# Notebook: a two-helix minibinder against an archaeal Toprim domain

## The target and its site

The target is the Toprim domain of DNA topoisomerase 1 from Pyrococcus furiosus. Toprim domains help form the catalytic centre of enzymes that cut and rejoin DNA.

Target sequence: MILVIAEKPNVARKIAMALAEVKPIKKTLFGVPYYELIRDGKRLIVASAVGHLYGLAPKNDFFGYPIFDVEWVPVYIAEKGKEYAKDYIKLLSVLSKRVREFIVACDYDTEGEVIGYTALKYACGVDPGVAKRMKFSALTK

The incumbent at the outset was a 68-residue minibinder that meets the target with two helices.

Starting design: GLSRAERVRKLKERLAATARALNLARVAAEKLKAKGDPEDRKLIRTLEGMMRFYRALYRETERQIRAQ

Modelled complex:
Amino acid sequence: MILVIAEKPNVARKIAMALAEVKPIKKTLFGVPYYELIRDGKRLIVASAVGHLYGLAPKNDFFGYPIFDVEWVPVYIAEKGKEYAKDYIKLLSVLSKRVREFIVACDYDTEGEVIGYTALKYACGVDPGVAKRMKFSALTK
Amino acid sequence: GLSRAERVRKLKERLAATARALNLARVAAEKLKAKGDPEDRKLIRTLEGMMRFYRALYRETERQIRAQ
């Protein structure tokens, strides 16, 4: 089974409709929609982020000297007014346990790479960090 | 670590997964282009970017298999 992670909900819907051999099944969990479909004898789950799900925050509260020590946190920790992202993170975490194969359908040249990377690493528990250099771990678990 | 046979097997699994992702991106882009909805232009470009990424990754994975 394959999890496709789109950048936004409307993109997930369009991808699911384009790939489905029969009408995709729309489901909802935590108030967030996702799609199940069959393509080439494979079951696909198509879900999405909602833009950035994670943001950078300082590792410590004090900057007495220039320190560039940061960590990825859920975006609602880094920014006010981003609480909607919590349910999307929860959905991706639950869905990731059902699959071994992941596809990121985000822009691959800028912001989309960050959206896909953080969603895979922190919501899905798939570490793509070494995949750029040595191994293609983001597509298999 | 891993034996040569195990490294080759894992690389071949990645090659197959990469090929699947590339084909899915291609099919989605083709279907959206055929539909002709101008609102899909950005998504088509994203899918074409995915194709470029997975094509490059396919070639790199092939090189890694040959190096075993």

Its first helix lay along target residues A18 and L19 and the strand residues R39, K42, L44, E101 and I103. Its second helix covered target V11, K14 and I15, then ran on to A105 and Y108. The site is thus greasy in the middle, with charged residues of both signs around it. Structures and binding effects alike were computed, the latter from how a structure prediction model scored each interface; nothing here was measured.

## The first helix and the start of the second

The first variant carried three replacements, R20->Q, A21->S and D40->V, and ranked far worse than the incumbent, which stayed. In the incumbent, binder R20 paired with target E101 while lying near target K42, A21 touched target I103, and D40 formed a salt bridge with target K14. The variant could not be placed reliably, so its own contacts are unknown. Losing two charged partners at once may have hurt, but the three effects cannot be separated.

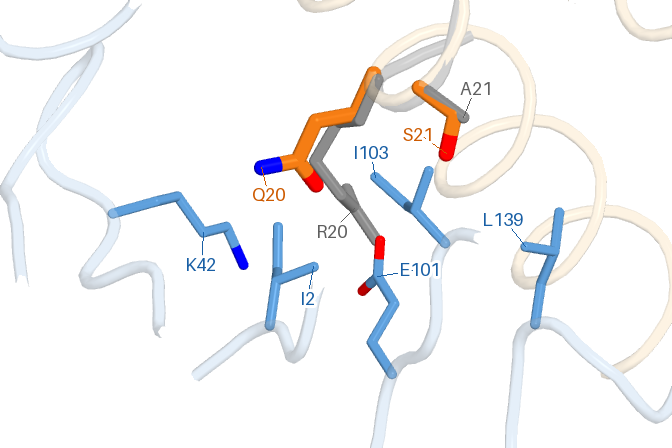
Binder replacements R20->Q and A21->S laid onto the earlier design's pose, old side chains gray and new ones orange, with target I2, K42, E101, I103 and L139 in blue. In every panel, a dashed line is a polar contact in that particular model; the text goes by what most predictions agree on, which may be fewer bonds.

The next variant combined L32->S on the first helix with E39->F on the second. It too ranked far worse, and the incumbent was kept. Binder L32 had rested on target A18, while E39 only grazed target K14. No dependable pose was predicted. Serine offers less greasy surface to A18, and phenylalanine has no charge to offer K14; either could plausibly matter.

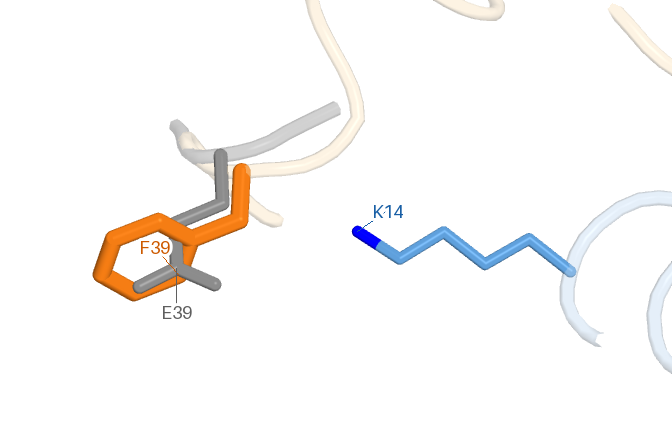
Binder replacement E39->F laid onto the earlier design's pose, near target K14.

Three first-helix replacements followed together: R20->T, L24->M and V27->A. This variant was predicted to bind far worse, leaving the incumbent in place. Before the change, binder L24 sat against target L19, R39 and L44, V27 also met L19, and R20 held its salt bridge with E101. The model was unsure where the variant would sit. Threonine cannot replace arginine's charge, a likely cost, though the other two changes may share the blame.

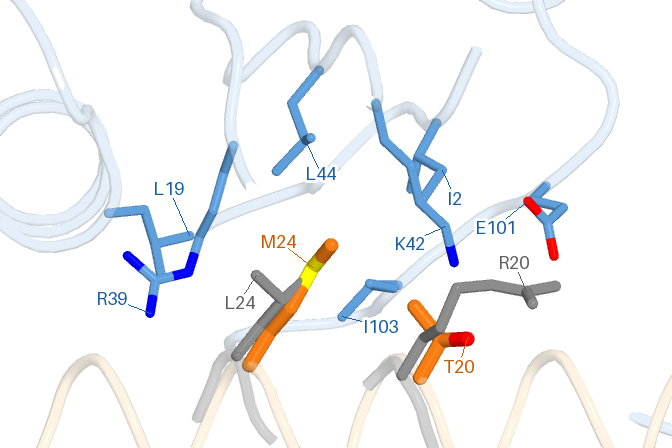
Binder replacements L24->M and R20->T beside target I2, L19, R39, K42, L44, E101 and I103.

## Along the second helix

G49->K was tested alone and ranked level with the incumbent, so it was not carried forward. Binder G49 had no lasting contact with the target. The lysine was modelled in a salt bridge with target D107 and against Y108. Opposite charges suit each other here, yet the contacts do not explain why this brought no predicted gain.

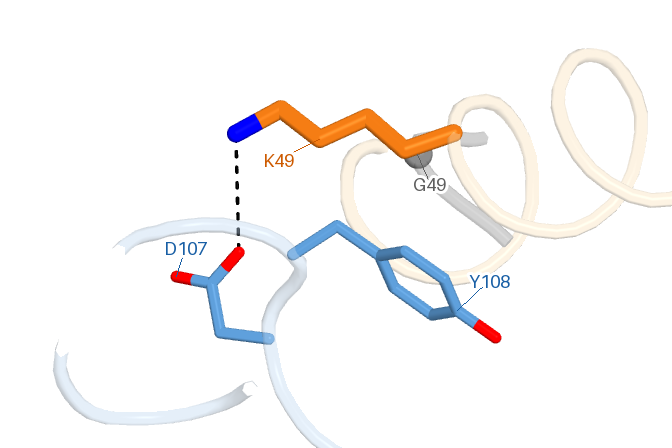
Binder replacement G49->K near target D107 and Y108.

A variant with A17->R, E39->W and F53->M ranked far worse, and the incumbent remained. Binder A17 had touched target E101, E39 had brushed K14, and F53 had lain on Y108. With no trustworthy pose, the new contacts cannot be read. As with phenylalanine earlier, tryptophan at position 39 removes a negative charge beside a lysine, which may be unfavorable, but the other replacements leave this unproven.

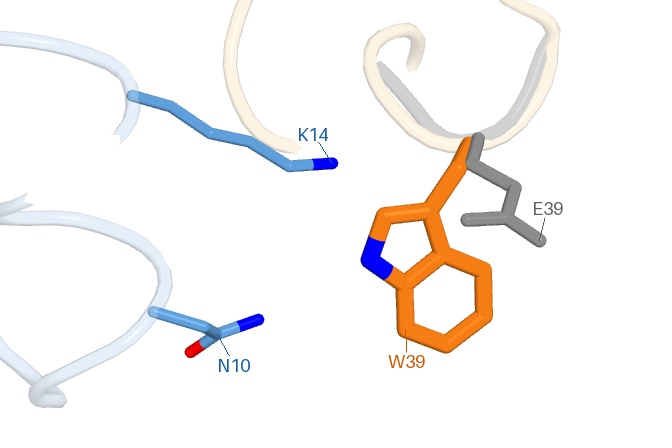
Binder replacement E39->W laid onto the earlier design's pose, with target N10 and K14.

F53->M then returned, paired with Q68->N in the loop at the binder's end. This variant ranked better and became the incumbent. Binder M53 kept the contact with target Y108 and added one with M134; position 68 made no lasting contact before or after. Methionine's flexible, greasy side chain probably suits this surface, although the pair was never split. The result also makes F53->M a less likely culprit in the preceding variant.

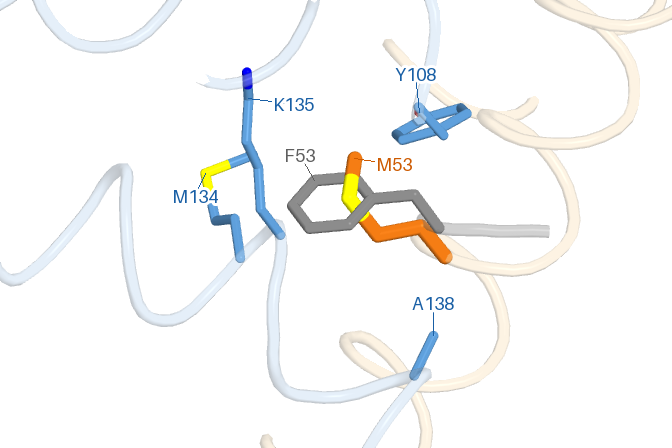
Binder replacement F53->M near target Y108, M134, K135 and A138.

L57->D, a single replacement further along the helix, was predicted to bind better and was carried forward. Binder L57 had rested on target M134; D57 made only slight contact with K132 and R133. Elsewhere, T46 lost its contact with target C106 and M50 its contact with Y108. An acidic side chain near two basic residues is a reasonable explanation for the gain, though the contacts are thin support.

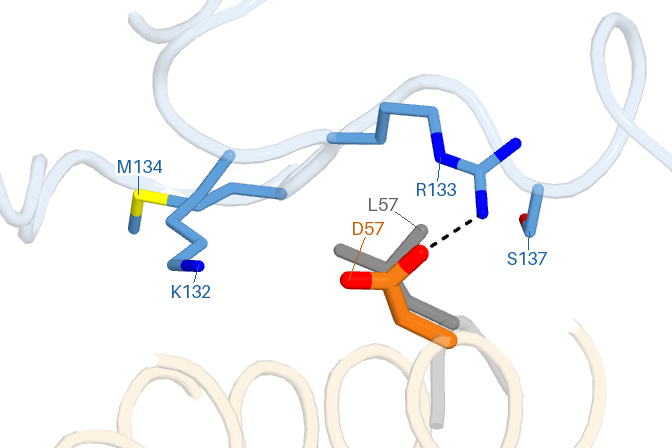
Binder replacement L57->D near target K132, R133, M134 and S137.

## Both helices together

L32->S came back, this time with K42->A on the second helix. The variant ranked far worse, so the incumbent stood. Binder L32 still lay against target A18, and binder K42 held a salt bridge with target D107. The variant's placement was not dependable. Alanine cannot form that salt bridge, a likely loss, while serine at position 32 had now appeared in two heavily penalised combinations.

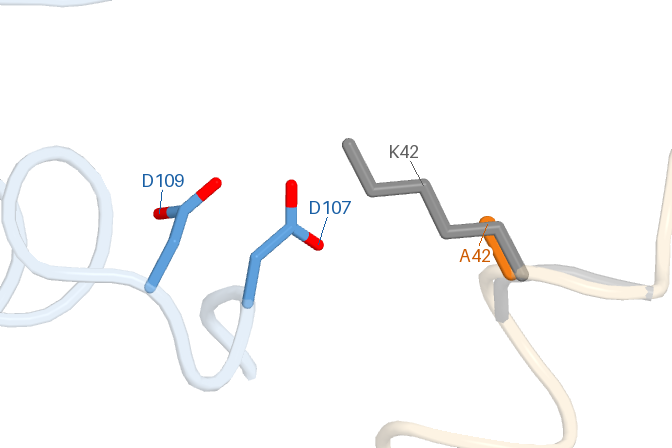
Binder replacement K42->A laid onto the earlier design's pose, near target D107 and D109.

Y54->K and D57->N were tried as a pair, and the variant ranked far worse; neither was retained. In the incumbent, binder Y54 lay against target K132, with D57 close to K132 and R133. The new arrangement could not be predicted with confidence. Adding a positive charge and removing a negative one beside basic residues is a plausible reason for the fall.

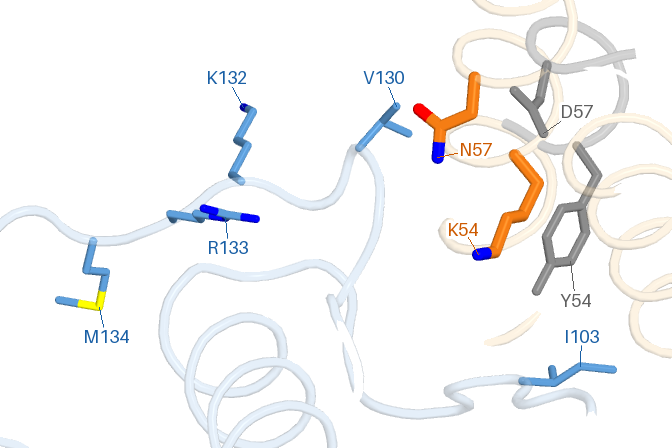
Binder replacements Y54->K and D57->N around target I103, V130, K132, R133 and M134.

The next variant joined K31->N, G49->K and D57->A, and ranked worse than the incumbent, which was kept. The side chain of binder N31 hydrogen-bonded to the backbone of target A18, and K31's positive charge near target R39 was gone. On the second helix, however, G49's backbone hydrogen bond to target Y108 disappeared, as did T46's hydrogen bond to target D107. Those losses may have outweighed the change at position 31.

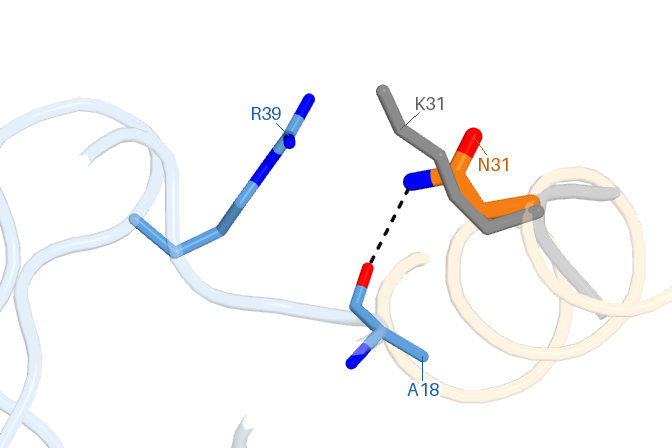
Binder replacement K31->N near target A18 and R39.

K31->N and D57->A were kept together in the following variant, now with Y54->L and with G49 left alone. It ranked better and became the incumbent. Binder N31 made the same hydrogen bond to A18, and M50 regained target Y108. Yet L54 and A57 had no lasting target contacts, and R20 no longer rested on target K42. The contacts do not readily explain the gain, and no single replacement can claim it.

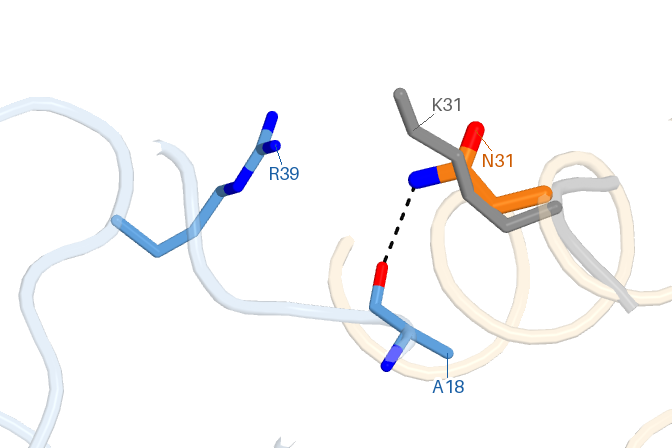
Binder replacement K31->N, in the variant with Y54->L and D57->A, beside target A18 and R39.

A28->I, N31->K and M53->R made up another variant, which ranked far worse and was dropped. Binder A28 had sat on target L19, N31 had bonded to A18, and M53 had met Y108. None of the new contacts could be modelled reliably. Restoring lysine at position 31 brings back a positive charge near target R39, one possible cost, but the bulkier isoleucine and the arginine are equally open to suspicion.

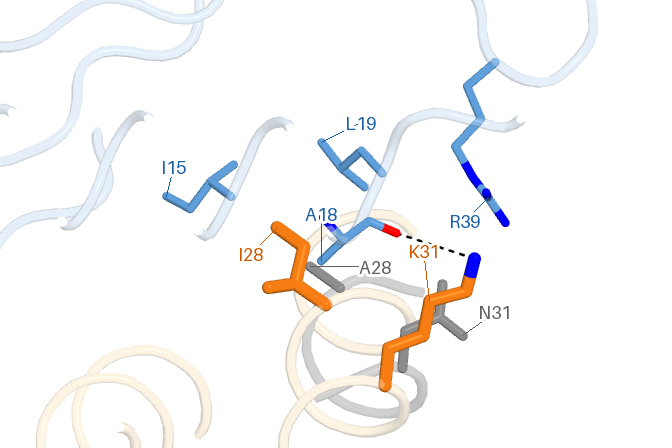
Binder replacements N31->K and A28->I near target I15, A18, L19 and R39.

## The helix faces and their edges

R14->Q on the first helix was combined with L47->F and G49->K on the second. The variant ranked better and replaced the incumbent. The side chain of binder Q14 now hydrogen-bonded to the backbone of target A138, F47 reached target I15 and A105, and K49 lay against Y108. Neither R14 nor L47 had held a lasting contact before. Phenylalanine's larger greasy surface probably helped position 47 reach the target, but the variant gives only joint credit.

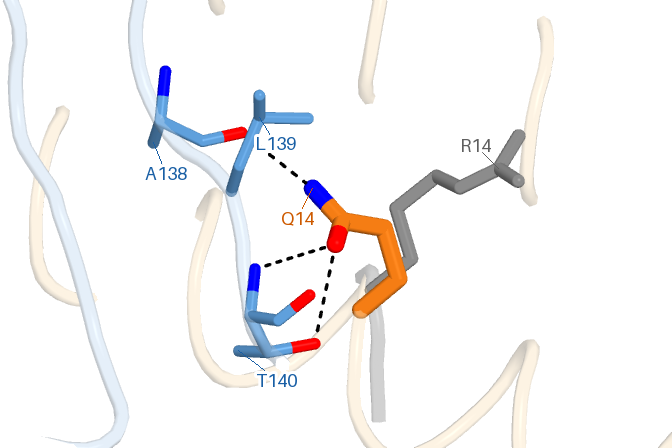
Binder replacement R14->Q near target A138, L139 and T140.

E13->I and M50->I were tested together, and the variant was predicted to bind worse, so the incumbent held. Position 13 merely grazed target T140 in both forms. Binder M50 had touched target I103, A105 and Y108, whereas I50 kept only A105. Even a new salt bridge between binder K49 and target D107 did not compensate. The shorter reach of isoleucine is a likely reason, with some doubt because position 13 changed too.

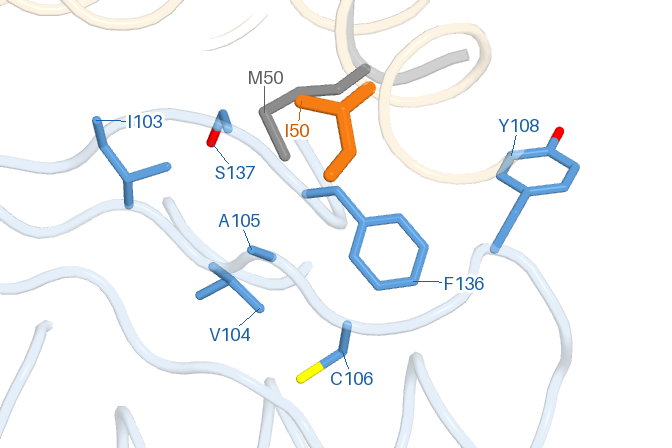
Binder replacement M50->I among target I103, V104, A105, C106, Y108, F136 and S137.

Q14->R, on its own, reversed one earlier replacement and ranked worse; Q14 was retained. The hydrogen bond to the backbone of target A138 was lost, and the arginine came near target R133. Two like charges close together probably disfavor this form. Here the effect belongs to position 14 alone.

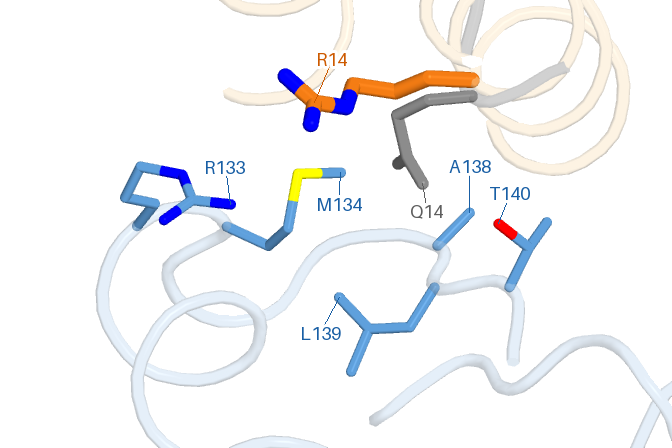
Binder replacement Q14->R near target R133, M134, A138, L139 and T140.

L43->V, M53->R and L54->I formed a variant that ranked far worse, and the incumbent was unchanged. This time the pose was readable. Binder V43 kept target V11 but lost K14 and I15, while I54 stayed on S137 as L54 had. R53 still lay on Y108 and gained a salt bridge with target E113, which did not rescue the variant. Valine's smaller side chain may account for part of the loss.

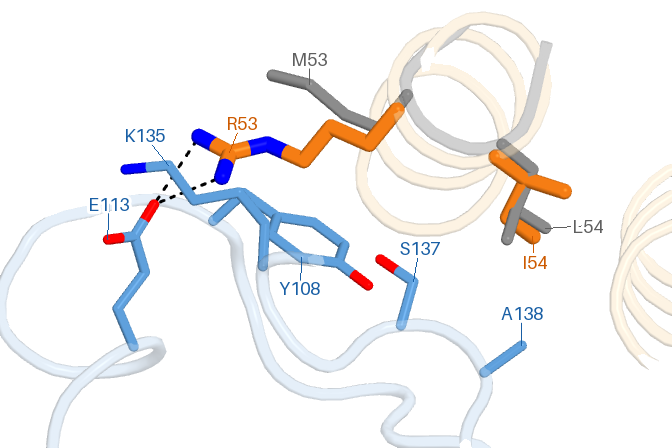
Binder replacements M53->R and L54->I near target Y108, E113, K135, S137 and A138.

L24->F was tried alone and ranked worse, so leucine stayed. Binder L24 had touched target L19, R39 and L44. F24 kept R39 and L44 and added I2, K42 and I103, but lost L19; binder T46 also lost Y108. More neighbors did not mean a better prediction. The bulkier ring may fit less well, though the contacts do not settle it.

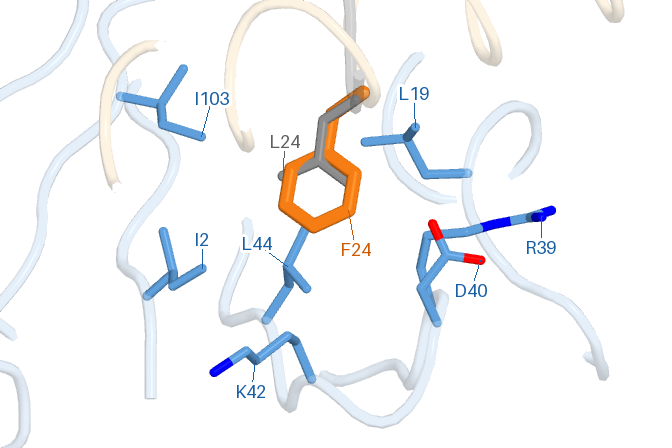
Binder replacement L24->F near target I2, L19, R39, D40, K42, L44 and I103.

## The complete interface

The overall best was therefore the variant that introduced Q14, F47 and K49, on top of the replacements already carried forward. It ranked far better than the starting design, with a confidently predicted interface.

Final design: GLSRAERVRKLKEQLAATARALNLARVAAENLKAKGDPEDRKLIRTFEKMMRMLRAAYRETERQIRAN

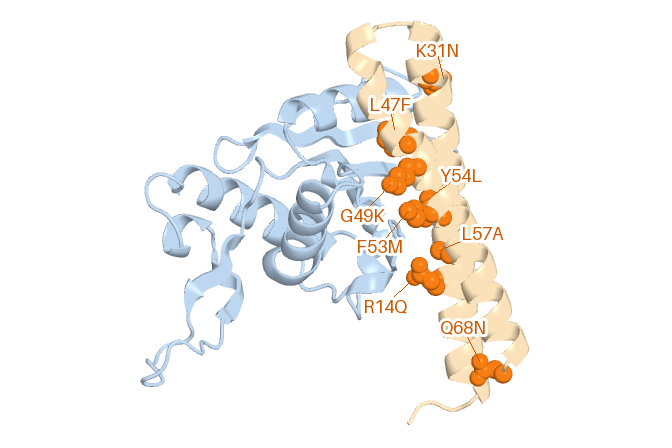
The whole final complex, target pale blue and binder pale orange, with the side chains that differ from the start as orange spheres.

## What this target wants from a binder

The predictions favor a greasy stripe on the first helix, with A21, L24, V27, A28 and L32 facing target A18, L19, L44 and I103. Leucine at 24 is the best supported, since phenylalanine alone ranked worse. Serine at 32 is best avoided, though it was only tested in company.

Beside that stripe, position 14 favors a neutral side chain that can hydrogen-bond, and arginine there is disfavored. R20 suits target E101, and N31 suits the backbone of A18, but their replacements were never tested alone.

On the second helix, acidic E39 and D40 match target K14, and basic K42 matches D107; variants that removed these charges all fell far, always with other changes. L43, F47 and M50 supply greasy contact, while methionine at 53 looks preferable to arginine, which appeared in two far worse combinations. Lysine at 49 depends on its surroundings: neutral alone, it featured in both a worse and a better variant.

Near target K132 and R133, added positive charge looks risky. Aspartate at 57 helped by itself, yet alanine later served in a better combination, so an acid there is not essential. Above all, the predictions favor matched charges around a well-fitted greasy core over simply adding contacts.